# Interface changes in a minibinder against a ToxN/AbiQ family toxin

The target is a type III toxin-antitoxin system ToxN/AbiQ family toxin from Bacillota.

Target sequence: MNLPQNDYQILRLTEHFYNAYPDPPYREVLKKNQRAYNCLLFQTHYDFFICIPYRTEIHHPYAFHFSKTKRSKAHKSGLDYSKIIIITKTNYLDSTDAIVDKDEYNETMINLERIKKDALYYVEEYMECMNGKRKLHKKMFDRKYGFSTLQYFHKELGIEGLKQT

Starting binder sequence: MKRISKKLRKKYIKALKKVVEILAEKVGMSKKHRKALYKLYRNYSKHPNFNPLWFLVLLKIFMYRKFGSTKYNEVLEKLMEEQLKKAEKS

Nothing here is measured: all structures and effects on binding are a model's predictions.

## The binder's third helix

For the W54V/Y64S/R65Y variant, predicted binding deteriorates relative to the starting design, which serves as the reference. In the reference, binder Trp54 hydrogen-bonds to the backbone of target Asn6 and lies against target Tyr8, Gln9, Leu41 and Phe49. Binder Tyr64 rests on target Thr96, and binder Arg65 forms a salt bridge with target Asp97. Valine cannot cover the area of an indole, and tyrosine lacks arginine's charge, but the variant has no reliable bound structure to show which loss matters.

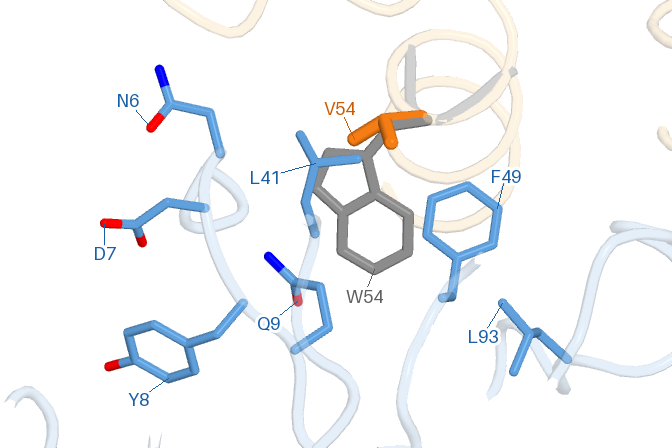
W54V overlaid on the reference pose near target Asn6, Tyr8, Leu41 and Phe49, with the old side chain gray, the new one orange and target residues blue. Only one of the repeated predictions is pictured each time, with dashes for its possible hydrogen bonds; the text follows the consensus of the predictions, so the two can differ.

The N49D/L58I/R65L variant shows reduced predicted binding. In the reference, binder Asn49, in the loop before helix 3, meets target Gln43, and binder Leu58 fits against target Pro4, Asn6 and Gln9. The variant cannot be placed with confidence. Possible causes include the new charge at 49, a β-branched side chain at 58 and the loss of a charged partner for target Asp97.

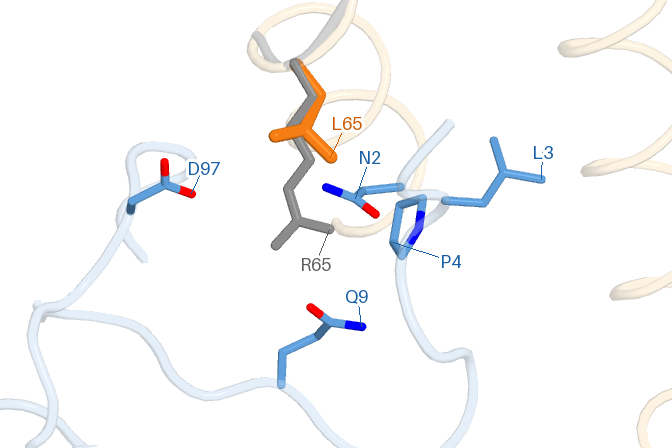
R65L overlaid on the reference pose, with target Leu3, Pro4, Gln9 and Asp97.

With K39N/L58P/K60T, computed affinity worsens. Binder Lys39, in helix 2, only grazes target Leu3 in the reference, as binder Lys60 does target Thr90, Asn91 and Ser95. Proline at 58 removes a contacting leucine and may distort helix 3, since it cannot donate a backbone hydrogen bond. The variant's position is uncertain, however, and the changes cannot be separated.

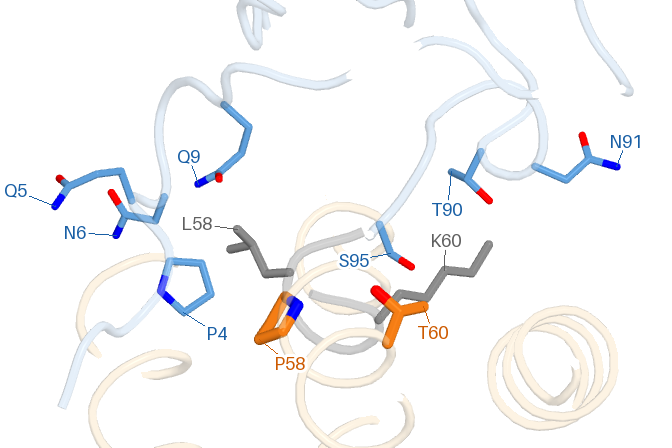
L58P and K60T overlaid on the reference pose, with target Pro4, Asn6, Gln9, Thr90 and Ser95.

It would seem that W54E leaves predicted affinity lower. No dependable complex emerges, but this variant isolates binder Trp54. Glutamate probably cannot replace the indole's broad packing, and its charge would be poorly accommodated beside the nonpolar target residues Leu41 and Phe49. The starting design remains the reference.

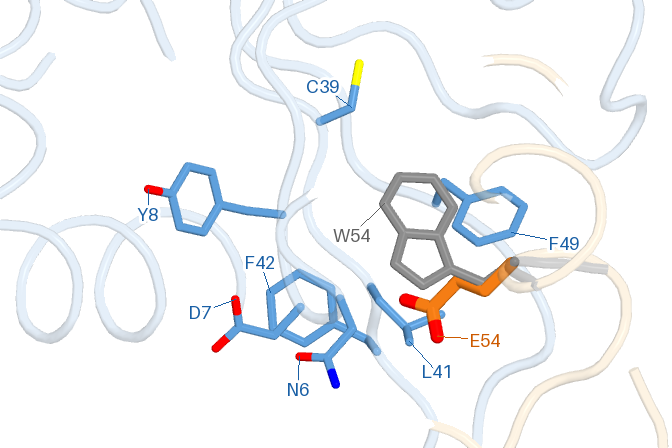
W54E overlaid on the reference pose, with target Asn6, Tyr8, Leu41 and Phe49.

## Around target Ser95 and Gln43

For the N49L/I61V/G68K variant, binding is predicted to improve greatly. Binder Leu49 meets target Gln43, as asparagine does. Binder Val61 keeps isoleucine's contacts with target Pro4 and Ser95 but not those with Gln9 and Leu11. Binder Lys68 brushes target Asp97, where glycine has no steady partner. Elsewhere, binder Leu40 and Phe62 gain contact with target Pro4, and binder Tyr64 with target Asp97.

A more hydrophobic loop or a smaller side chain at 61 may let the surfaces settle together, although no single change can be credited. All three are carried into the new reference.

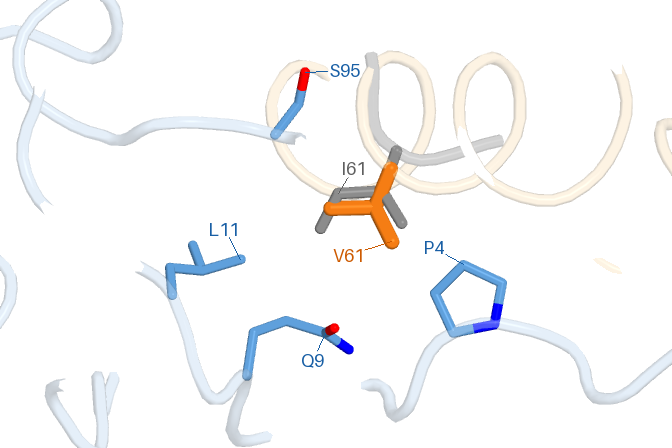
I61V beside target Pro4, Gln9, Leu11 and Ser95.

The Y64Q variant shows much stronger predicted binding. Binder Tyr64, in helix 3, lies against target Thr96 and Asp97, whereas glutamine lies against target Ser95 and Thr96. A flexible amide may suit this polar loop better than a bulky ring. Further away, binder Tyr44 gains packing and a hydrogen bond with target Gln43, and binder Leu49 reaches target His45. Binder Asn51 leaves target Leu41, and binder Arg65 loses a hydrogen bond to target Gln9. Y64Q joins the reference.

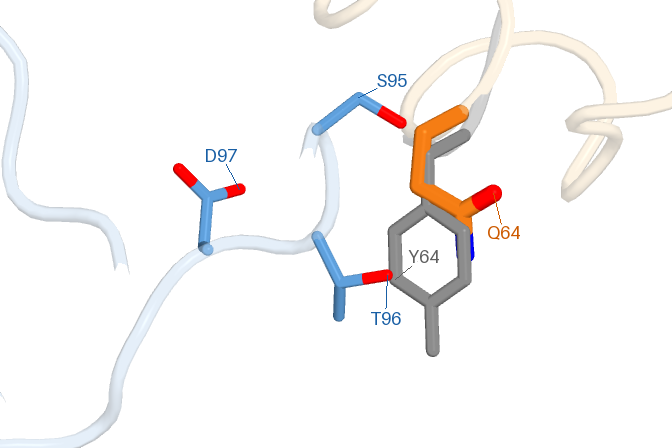
Y64Q beside target Ser95, Thr96 and Asp97.

With K39R/N43D/L49A, modelled affinity falls sharply. In binder helix 2, position 39 still meets target Leu3, and position 43 still skims target Asn6. Binder Leu49 spans target Gln43, Thr44 and His45, whereas alanine touches target Leu41 and Gln43. Binder Tyr44 also loses its hold on target Gln43. The shorter side chain at 49 may undermine this patch, though either accompanying change could contribute.

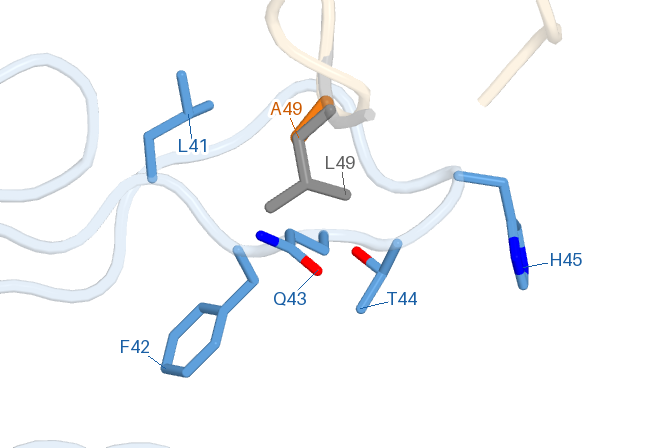
L49A beside target Leu41, Gln43, Thr44 and His45.

It would seem that N73G leaves predicted affinity far lower. Binder Asn73, in helix 4, has only marginal contact with target Ser95 in the reference, and glycine has no steady contact. Other losses include binder Met1 against target Tyr46 and binder Tyr44 against target Gln43. The local contact does not explain so large an effect; glycine may instead loosen the helix.

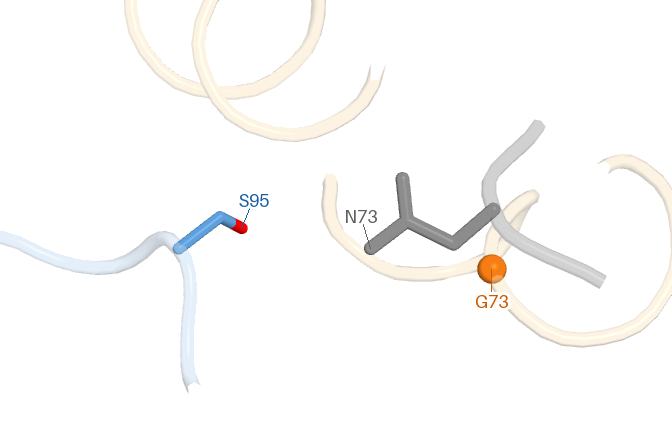
N73G beside target Ser95.

For the N43E/L49N/V61Q variant, expected binding deteriorates markedly. Binder Val61 nestles against target Pro4, Leu11 and Ser95 in the current reference, a largely nonpolar site that may not accept a longer, polar glutamine. The variant also gives up binder Leu49 and adds a charge near target Asn6. Its bound arrangement is unresolved, so the cause stays open.

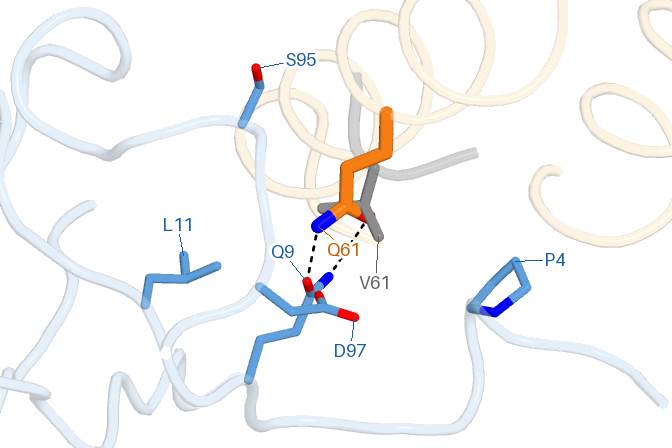
V61Q beside target Pro4, Gln9, Leu11 and Ser95.

## The target's N-terminal loop and the Phe49 region

The N43Y variant shows greatly reduced predicted binding. Binder Asn43 has a glancing contact with target Asn6, and tyrosine finds no steady partner. Binder Leu53 gains packing with target Phe49 and Thr90, but binder Tyr44 loses packing with target Gln43, binder His47 its hydrogen bond to target Asp7, and binder Leu49 its contact with target His45. Since the aspartate and glutamate variants also fare poorly, asparagine may help to position this stretch of the binder.

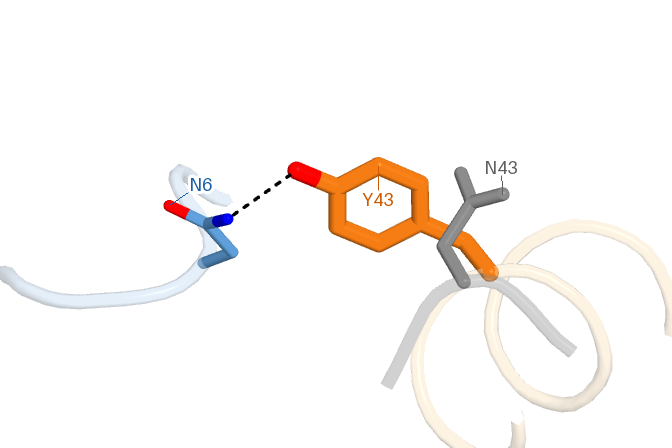
N43Y beside target Asn6.

With M1V/L53A/T70Y, computed affinity drops steeply. In the reference, binder Met1 lies against target Tyr46, Phe48 and Leu157, a hydrophobic patch that the shorter valine may not span. Binder Leu53 lightly touches target Phe49, Thr88 and Thr90, and binder Thr70 is just within reach of target Ser95. No trustworthy complex is available to distinguish their roles.

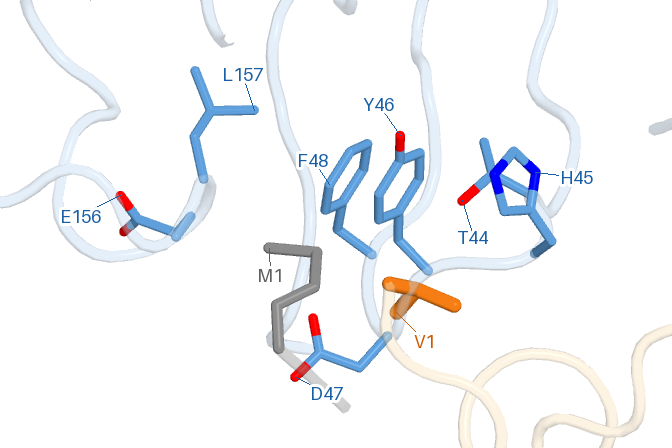
M1V overlaid on the reference pose, with target Tyr46, Phe48 and Leu157.

It would seem that L40Y/W54Q/Q64T leaves modelled affinity much lower. Binder Tyr40 loses leucine's contact with target Pro4. Binder Gln54 keeps target Leu41, Gln43 and Phe49, but loses Tyr8, Gln9, Phe42 and the hydrogen bond to the Asn6 backbone. Binder Thr64 retains its packing and adds a hydrogen bond to target Ser95, and the whole binder shifts. The new interactions apparently cannot offset the losses along the target's N-terminal segment.

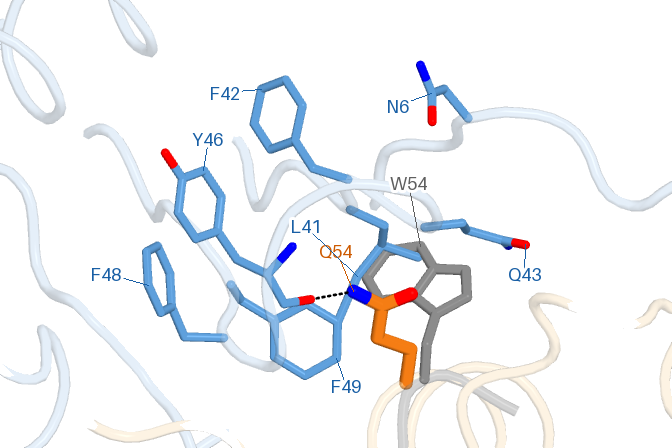
W54Q beside target Asn6, Leu41, Phe42, Gln43 and Phe49.

For the F62M variant, binding is predicted to deteriorate substantially. Binder Phe62, in helix 3, covers target Leu3 and Pro4, while methionine makes no lasting contact. Binder Leu40 also parts from target Pro4, and binder His47 loses its hydrogen bond to target Asp7. Hydrophobicity alone seems insufficient here, as a flat, rigid ring may support the target's loop better than a flexible chain.

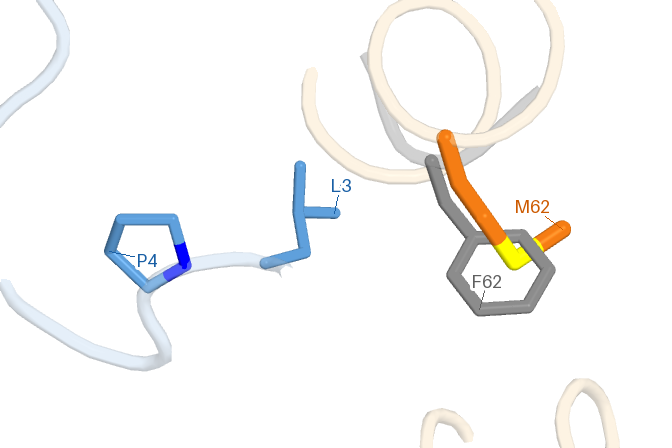
F62M beside target Leu3 and Pro4.

## Polar contacts with target Met1, Gln43 and Thr90

The Y44L/K66M/E77F variant shows much weaker predicted binding. In the reference, binder Tyr44 hydrogen-bonds to target Gln43, and binder Lys66 to the backbone of target Met1. Binder Glu77 sits at the fringe of target Thr90 and Asn91. The nonpolar replacements cannot form these side-chain bonds, which is a plausible explanation, although the variant's placement is too uncertain to confirm it.

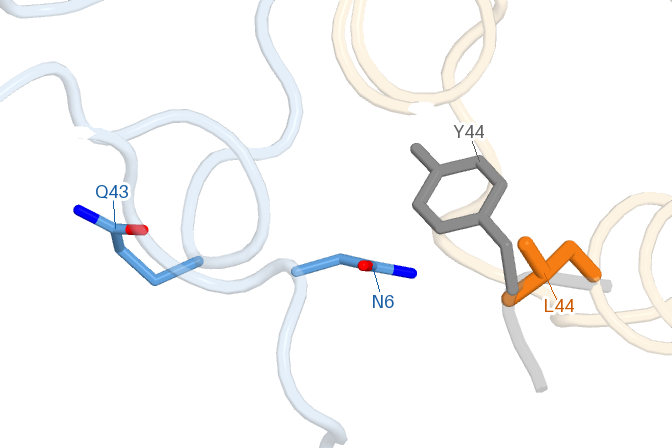
Y44L overlaid on the reference pose, with target Asn6 and Gln43.

With K60A, expected affinity worsens greatly. Binder Lys60, peripheral in the starting design, hydrogen-bonds to target Thr90 in the reference. The variant yields no reliable bound structure. Because alanine generally suits a helix, the loss of lysine's reach, charge or hydrogen bond is a likelier cause than damage to helix 3.

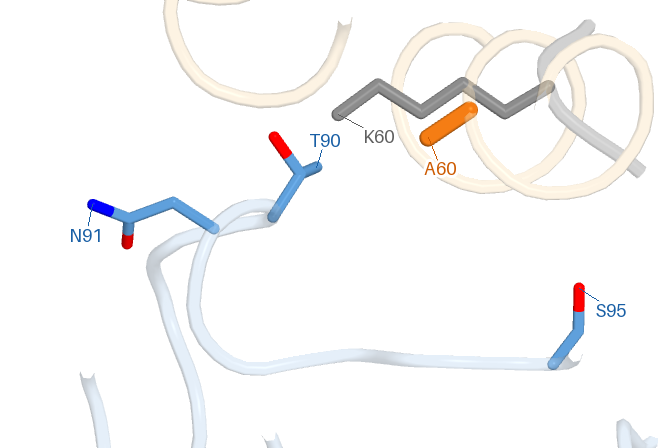
K60A beside target Thr90, Asn91 and Ser95.

## The interface as a whole

The best design overall carries N49L, I61V, Y64Q and G68K. Its modelled interface is confident, and it is predicted to bind far better than the starting design.

Final binder sequence: MKRISKKLRKKYIKALKKVVEILAEKVGMSKKHRKALYKLYRNYSKHPLFNPLWFLVLLKVFMQRKFKSTKYNEVLEKLMEEQLKKAEKS

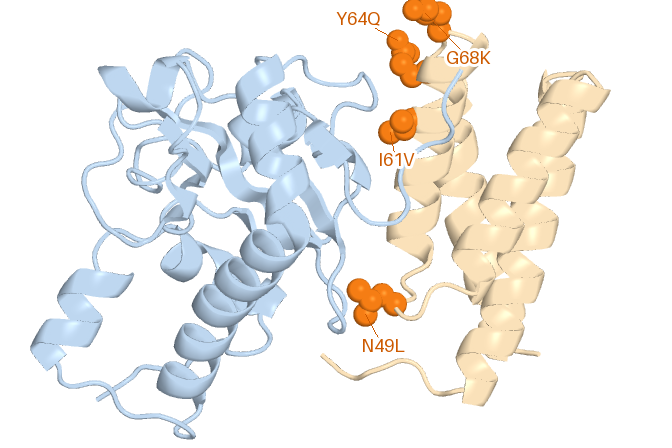
The final complex, with the target pale blue, the binder pale orange and the side chains changed from the start as orange spheres.

The predictions favor a binder whose third helix presents a closely fitted hydrophobic face. Binder Trp54 bridges the target's Asn6 backbone and its Leu41 and Phe49 side chains, and binder Phe62 supplies a ring for target Leu3 and Pro4. Single changes support both. Combined changes suggest, less firmly, keeping binder Leu58 and a compact Val61 near target Pro4, binder Leu49 along target Gln43 to His45, and binder Met1 against target Tyr46 and Phe48.

Around this face, the predictions favor polar side chains, most clearly binder Gln64 at target Ser95 and Thr96 and binder Lys60 at target Thr90. Binder Tyr44, Arg65 and Lys66 pair with target Gln43, Asp97 and Met1, respectively, though none is changed alone. In the binder, the predictions argue against a smaller or charged residue at 54, methionine at 62, a return to tyrosine at 64 and truncation at 60. They also favor retaining binder Asn43 and Asn73, where replacement can be costly despite little direct contact with the target.